Design review of a minibinder against a bacterial (2Fe-2S)-binding protein

The target was a bacterial (2Fe-2S)-binding protein: MPKVLFVPLGKSRDIKSGSTILAAANQCGVPIGQSCSGEGLCGWCKVRIVAGAENMAPPGDLERKLIKEKAFDTDERAACLAKVRGDIAVTTSYW

The starting binder was: GPYSESRVTLRFLFPASVSKLDAMRIAWRAVKRHPDIAEAADDPSVEETPEGIEFRARVLASAHDELFRLIDDEYRRFQ

Predicted starting complex, target first:
């Protein structure tokens, strides 16, 4: 099962392939900012992939639109939309 | 189309006693009060500085003062 490591919190979660980063965070009580609508349209669920970016599913249409509109850096993904296929490590500025 | 509205950096300094997570929660509550302002605020981050915990975001210039005021108001409610 893919593992998501939440740096520097020392927490991790094994999840089913295709689950979102946000789902992994919620399952182990890691706080991630969420949009006003809860659907990831404002970009506040942004996380940085510090390891294993090649283990992420590519962004879907909605996430690509959000990445463009909110000017995410190349190592940044929307946790509420971004799906995990293998081991990754992620961080935010507020952990 | 014509030029997009300029963005500026909003900086809000919290006392060092406020955790980074709480600083983000306070800013999050402020954004949620005004959905239009929420769409106007990009690239949120929180950093420790020698003077305290600093929240930063890129905001539309027209939204800066209102978002600053809302964060201040939410901080006062947080206490």
């Amino acid at each position: 099962m893919p593992k998501v490591l939440f740096v520097p919190l020392g927490k991790s979660r094994d999840i089913k392939s295709g689950s979102t980063i946000l789902a992994a965070a919620n399952q182990c009580g890691v706080p991630i900012g969420q949009s006003c609508s809860g659907e990831g349209l404002c970009g506040w669920c942004k996380v940085r992939i510090v390891a294993g970016a090649e283990n992420m599913a590519p962004p879907g249409d909605l996430e690509r639109k959000l990445i463009k509109e909110k000017a995410f850096d190349t190592d940044e993904r929307a946790a509420c939309l971004a799906k995990v296929r293998g081991d990754i490590a992620v961080t935010t500025s507020y952990w | 189309g014509p030029y997009s509205e300029s963005r500026v950096t909003l900086r809000f300094l919290f006392p060092a006693s406020v955790s980074k997570l709480d600083a983000m929660r306070i800013a999050w509550r402020a954004v949620k009060r005004h959905p239009d302002i929420a769409e106007a605020a990009d690239d949120p981050s929180v950093e420790e500085t020698p003077e305290g915990i600093e929240f930063r975001a890129r905001v539309l210039a027209s939204a800066h003062d209102e978002l600053f005021r809302l964060i201040d108001d939410e901080y006062r409610r947080f206490q």

Every structure and binding outcome here came from computation rather than measurement.

The first variant was Lys20Glu/Lys32Arg/Pro44Asn/Val46Glu. Binder Lys20 and Val46 had both touched target Tyr94 and hydrogen-bonded to target Trp95 and Ser93, respectively. Binder Pro44 had rested on target Trp44, while Lys32 had no steady partner. The predicted affinity trailed that of the starting design, which remained the incumbent. The variant could not be placed reliably, though disturbing three contacts at once plausibly explained the loss.

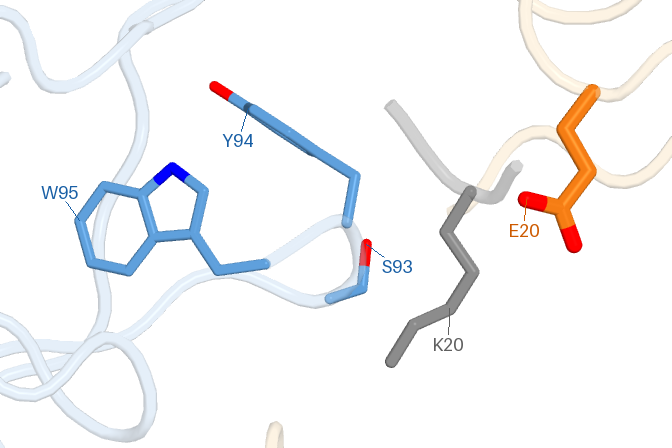
Lys20Glu, overlaid on the earlier pose, with the old side chain gray, the new one orange, and target Ser93, Tyr94 and Trp95 blue. The close-ups each come from a single predicted structure, whose polar contacts are dashed; the text follows the consensus of the predictions, so the two can differ.

Lys20Ile/Trp28Tyr/Lys32Phe changed the same two lysines and binder Trp28, which had lain against target Gly33, Gln34 and Trp44 and hydrogen-bonded to the Gln34 backbone. The modelled interaction lost strength against the incumbent. Its geometry was too uncertain to show which edit mattered.

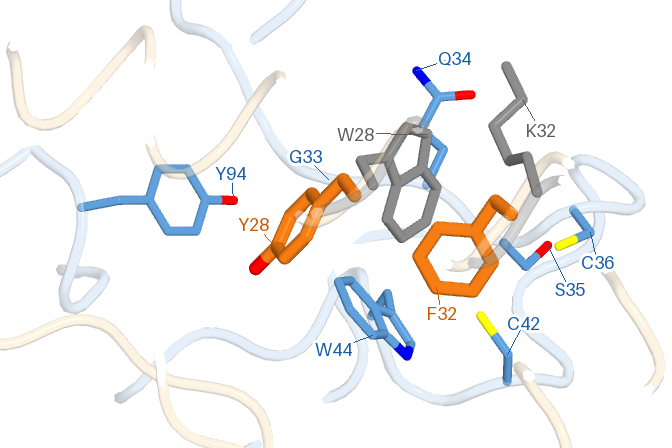
Trp28Tyr/Lys32Phe, overlaid on the earlier pose, near target Gly33, Gln34, Ser35 and Trp44.

Trp28His/Asp43His/Pro50Ala replaced that tryptophan, an aspartate salt-bridged to target Lys46, and a proline with no steady contact. The variant was predicted to bind about as tightly as the incumbent and was not kept. Binder His28 retained the tryptophan's contacts, suggesting that the large ring was dispensable. Binder His43 traded the salt bridge for hydrogen bonds to the backbone of target Lys70 and Ala71.

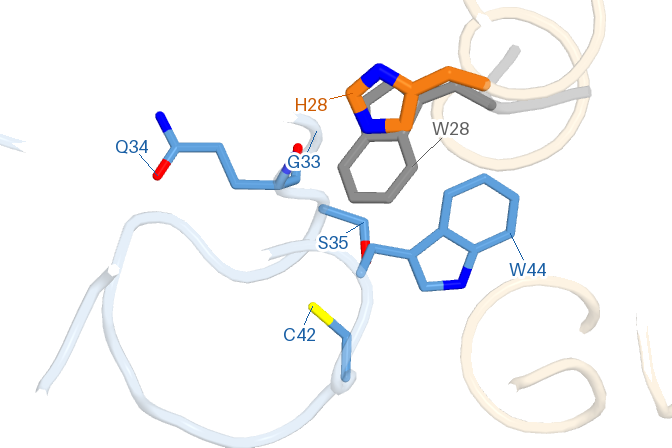
Trp28His beside target Gly33, Gln34 and Trp44.

Glu39Asp shortened a binder loop residue whose backbone had hydrogen-bonded to target Lys70. The predicted affinity exceeded the incumbent's, and the edit was kept. Asp39 formed a salt bridge with that lysine, probably because the shorter side chain positioned its carboxylate better. Binder Arg7 also came near the lysine, but the like charge did not cancel the gain.

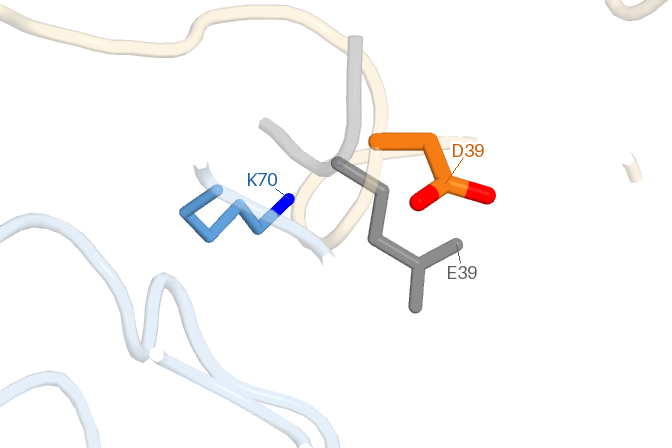
Glu39Asp beside target Lys70.

In Ala38Trp/Pro44Val/Ser45Asn, the binder's alanine had grazed target Leu41 and Lys70, its proline had met target Trp44, and its serine had brushed target Ser93. The computed interaction was weaker than the incumbent's. No dependable pose emerged, so crowding by the tryptophan and loss of the proline's rigidity remained only possibilities.

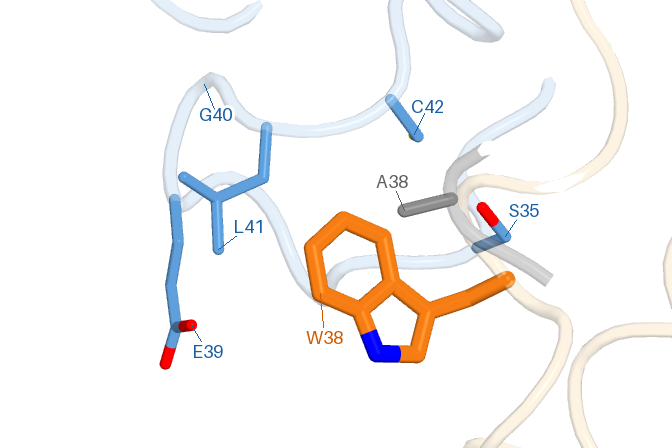
Ala38Trp near target Ser35, Leu41 and Cys42.

Trp28Gln/Ile37His/Asp43Ala came next. In the incumbent, Trp28 had covered target Ile32, Gly33, Gln34 and Trp44, Ile37 had lacked a steady partner, and Asp43 had paired with target Lys46. The variant was predicted to bind more tightly and became the incumbent. Binder Gln28 hydrogen-bonded to the target Gln34 backbone, His37 hydrogen-bonded with target Ser35, and Ala43 lay against target Lys46. The binder's Asp42 backbone also gained a bond to target Trp44, while Lys20 lost its bond to target Trp95. The new hydrogen bonds probably outweighed the losses, though no single edit could be credited.

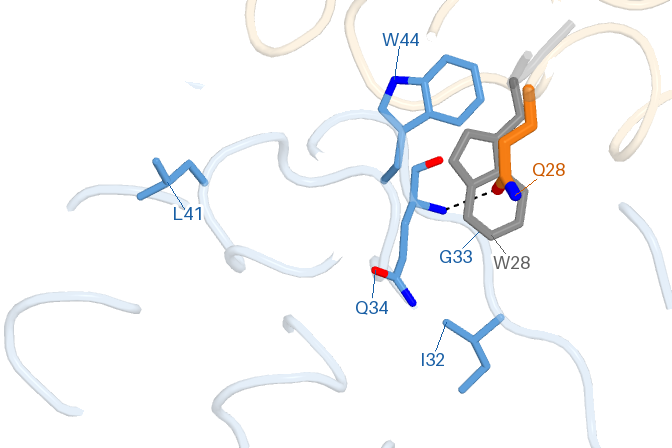
Trp28Gln among target Ile32, Gly33, Gln34 and Trp44.

Ala27Met/Gln28Met/Asp42Glu/Pro44Lys changed four binder residues that touched target Trp44, Ala27 only faintly. Gln28 had also bonded to target Gln34, and Asp42 had paired with target Lys70. The predicted affinity fell far below the incumbent's. No reliable pose was found, but methionine cannot donate glutamine's hydrogen bond, and lysine is a flexible, charged substitute for proline.

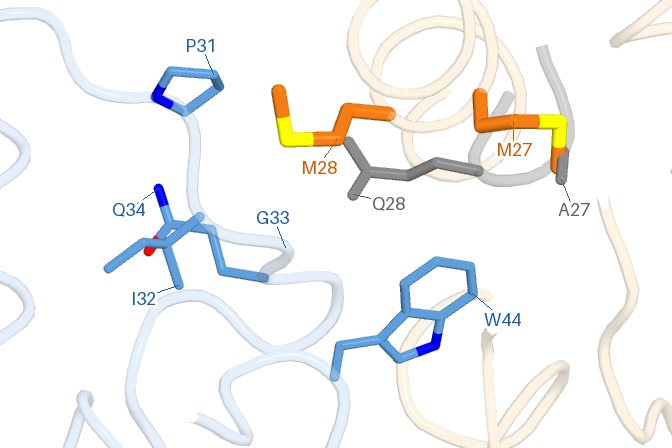
Gln28Met/Ala27Met near target Pro31, Gln34 and Trp44.

Gln28Lys/Asp42Val/Pro44Leu/Val46Phe revisited three of those positions and added binder Val46, the strand residue against target Ser93 and Tyr94. The modelled interaction lost a great deal of strength against the incumbent. Its contacts were uncertain, although valine necessarily gave up the salt bridge to target Lys70.

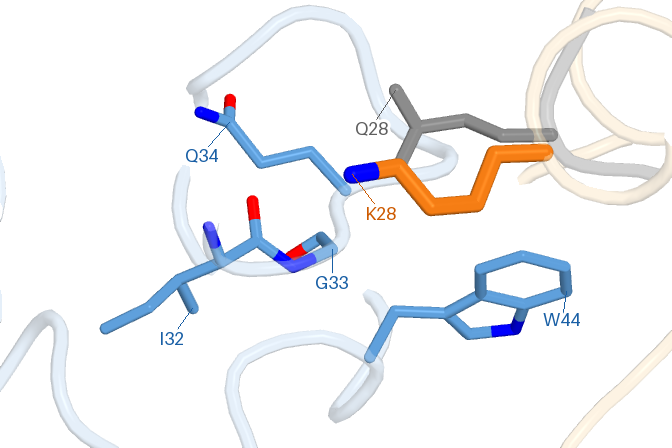
Gln28Lys, overlaid on the earlier pose, near target Gly33, Gln34 and Trp44.

Leu21Pro/Gln28Lys/Ala43Ser altered the binder's contacts with target Pro31, with Gln34 and Trp44, and with Lys46, respectively. The variant was expected to bind far more loosely than the incumbent. It could not be positioned with confidence. Proline may have distorted the first helix, and lysine may have suited the glutamine's site poorly.

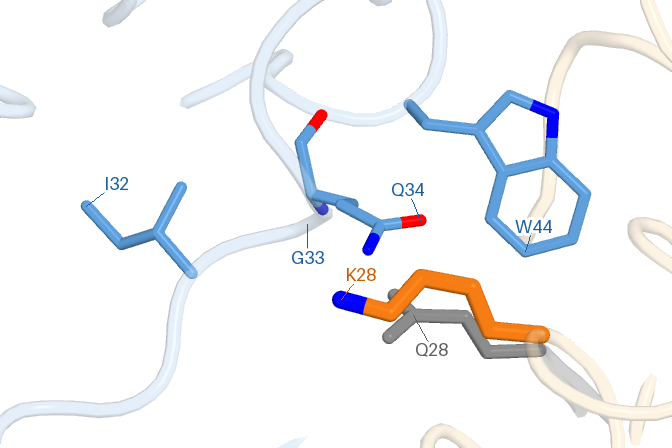
Gln28Lys beside target Ile32, Gly33, Gln34 and Trp44.

In Ala16Ser/Arg29Glu/Val46Leu/Glu54Leu, only the valine had made steady contacts, touching target Tyr94 and bonding through its backbone to target Ser93. The computed affinity surpassed the incumbent's, and all four edits were carried forward. Binder Leu46 kept both contacts, and Lys20 gained a hydrogen bond to the target Ser93 backbone. Leucine may have fitted the tyrosine ring better, but the other edits could have contributed indirectly.

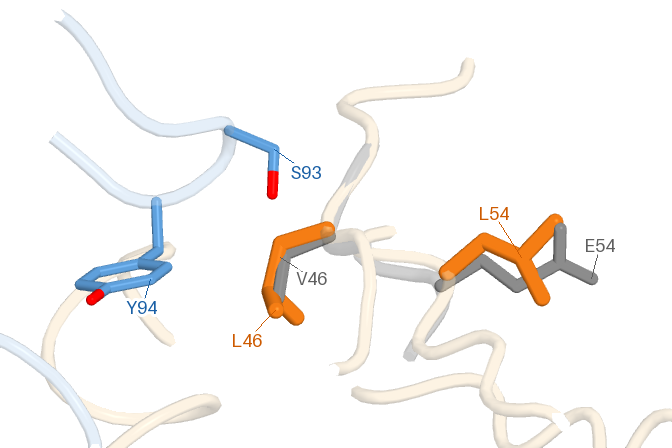
Val46Leu/Glu54Leu with target Ser93 and Tyr94.

Ser45Asn/Ile53Thr changed two binder strand residues, a serine that skimmed target Ser93 and an isoleucine without steady contact. The predicted interaction gained strength, making this the incumbent. Neither new residue added a contact, although binder Phe55 regained its original packing against target Trp44. A subtle shift of the strands was possible, but the contacts did not establish a cause.

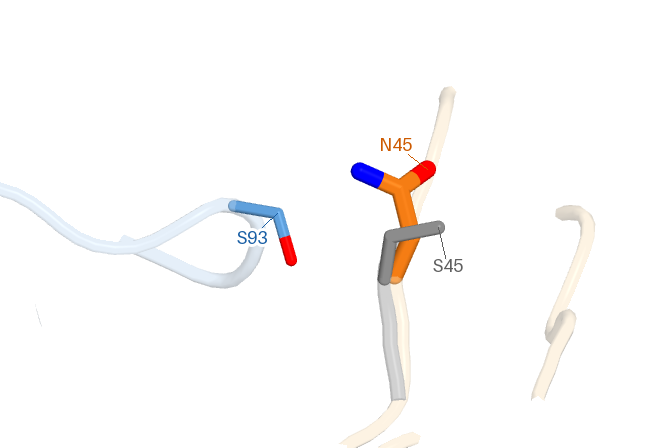
Ser45Asn beside target Ser93.

Ala41Gln/Ala43Thr/Leu46Ile replaced an alanine whose backbone bonded to target Trp44, another touching target Lys46, and the leucine on target Tyr94. The predicted affinity trailed the incumbent's by a wide margin. Binder Thr43 and Ile46 preserved their contacts, and Gln41 bonded to target Trp44 and Lys70. However, the binder lost its Asp39 salt bridge and the backbone bonds of His37 and Asp42, suggesting that added bulk had rearranged the loop.

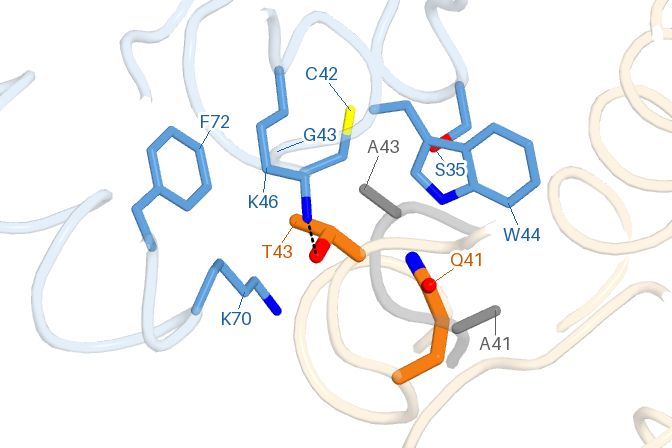
Ala43Thr/Ala41Gln near target Trp44, Lys46 and Lys70.

Ala27Leu/Gln28Leu/Leu46Phe changed the binder alanine at the edge of target Trp44, the glutamine bonded to target Gln34, and the leucine bonded to target Ser93. The modelled interaction was far weaker than the incumbent's. Both new leucines touched target Trp44 and the phenylalanine touched target Tyr94, but both hydrogen bonds vanished, as did those of binder Lys20 and His37. Hydrophobic contact apparently could not replace them.

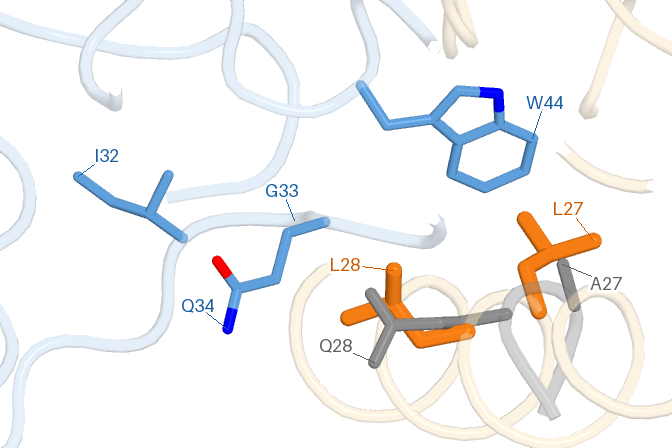
Gln28Leu/Ala27Leu near target Gly33, Gln34 and Trp44.

Gln28Tyr/Ala43Phe put aromatic rings in place of that glutamine and the alanine against target Lys46. The variant was predicted to bind much more loosely than the incumbent. Packing spread, with binder Phe43 reaching target Trp44 and Tyr94, yet position 28 lost its bond to target Gln34 and Leu46 its bond to target Ser93. The rings probably pushed these partners out of alignment.

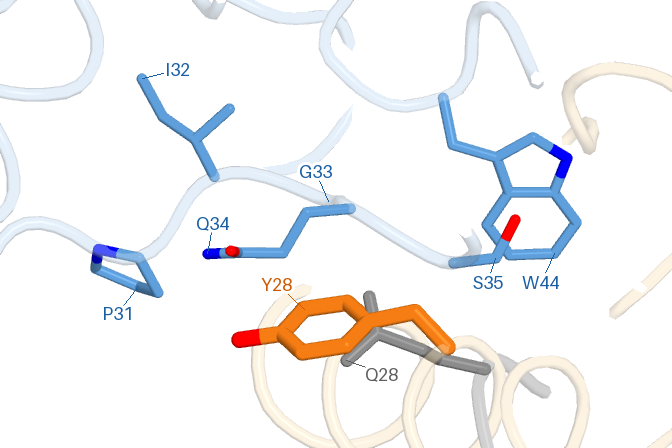
Gln28Tyr among target Gly33, Gln34, Ser35 and Trp44.

In Arg7Glu/Met24Val/Lys32Gln, the binder's arginine had sat near target Lys70, its methionine had spanned target Trp44 and Tyr94, and its lysine had touched target Gln34 and Ser35. The computed affinity dropped far below the incumbent's. The like-charge approach disappeared and binder Gln32 bonded to the target Gln34 backbone, but Val24 reached only the tyrosine. The binder's His37 bond and Asp39 salt bridge also went. Losing methionine's reach was a plausible cause, though not an isolated one.

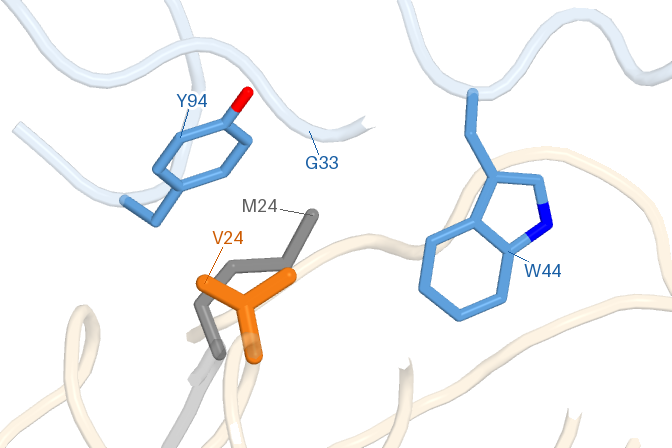
Met24Val with target Gly33, Trp44 and Tyr94.

Leu21Phe/Ala41Leu enlarged the binder residue resting on target Pro31 and the alanine bonded to target Trp44. The predicted interaction lost much strength against the incumbent. Binder Phe21 kept its contact, but the Leu41 backbone switched to target Lys70. The binder's His37, Asp39 and Asp42 lost the same interactions as with Gln41, supporting the inference that position 41 needed to stay small.

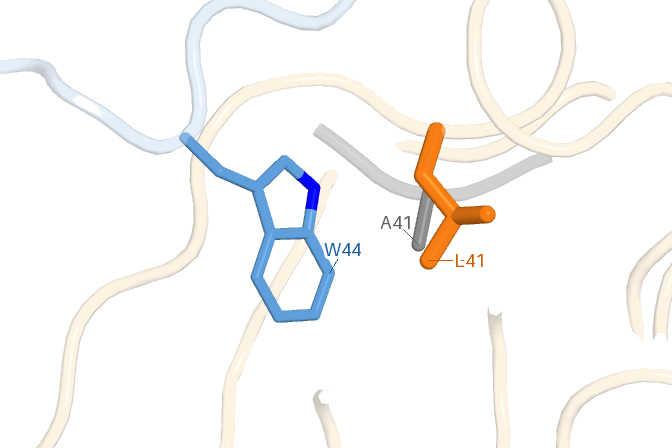
Ala41Leu beside target Trp44.

Lys20Glu/His37Glu/Leu46Met changed two binder residues contacting target Ser93 and Tyr94, along with the histidine bonded to target Ser35. The variant was expected to bind far less tightly than the incumbent. Binder Met46 kept its contacts, but Glu20 lost the bond to target Ser93, Glu37 bonded to target Ser37 instead of Ser35, and the Asp39 salt bridge disappeared. Another carboxylate may have unsettled the already acidic loop.

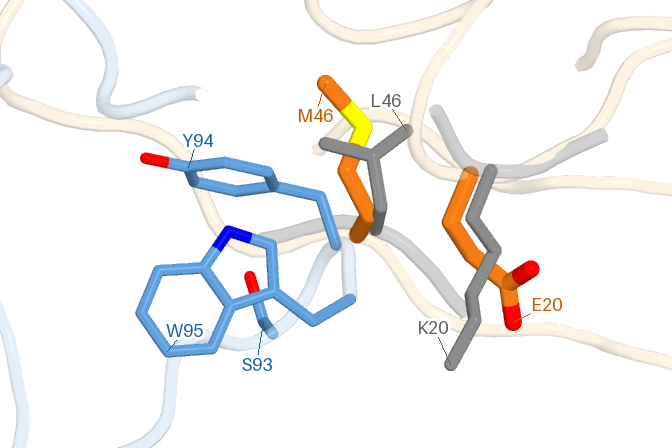
Lys20Glu/Leu46Met near target Ser93, Tyr94 and Trp95.

The best design combined Glu39Asp, Trp28Gln/Ile37His/Asp43Ala, Ala16Ser/Arg29Glu/Val46Leu/Glu54Leu and Ser45Asn/Ile53Thr. It had a confidently modelled interface and was predicted to bind far better than the start.

Its sequence was: GPYSESRVTLRFLFPSSVSKLDAMRIAQEAVKRHPDHADAADAPNLEETPEGTLFRARVLASAHDELFRLIDDEYRRFQ

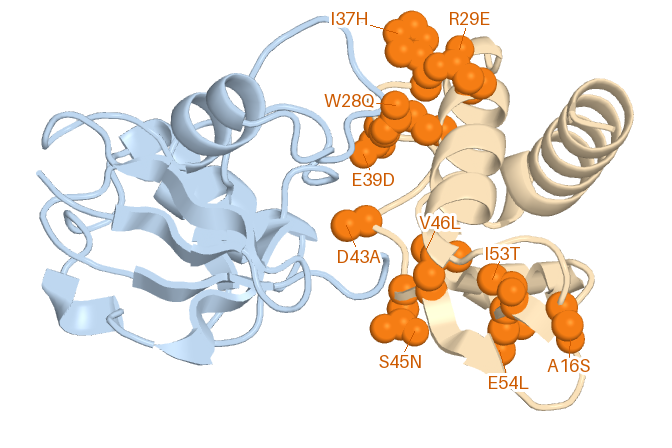
The final complex, with the target pale blue, the binder pale orange, and side chains that differ from the start as orange spheres.

The predictions favored a binder that surrounded target Trp44 and Tyr94 with nonpolar side chains while preserving the nearby hydrogen bonds. Binder Met24 spanned both rings, Val31, Pro44 and Phe55 lined the tryptophan, and Leu46 met the tyrosine. Binder position 28 suited a donor able to reach the target Gln34 backbone, as glutamine and histidine did, while binder Lys20 and the Leu46 backbone held target Ser93. In the binder loop, the favored arrangement had His37 at target Ser35, Asp39 and Asp42 paired with target Lys70, and small alanines at 41 and 43.

The predictions disfavored larger residues at binder position 41, a shorter one at 24, glutamate at 20, phenylalanine at 46, replacement of Pro44, and leucine, methionine, lysine or tyrosine at 28. All of these came in combined edits, so each warning remained an inference. Added packing repeatedly failed to compensate when it came at the cost of hydrogen bonds and salt bridges.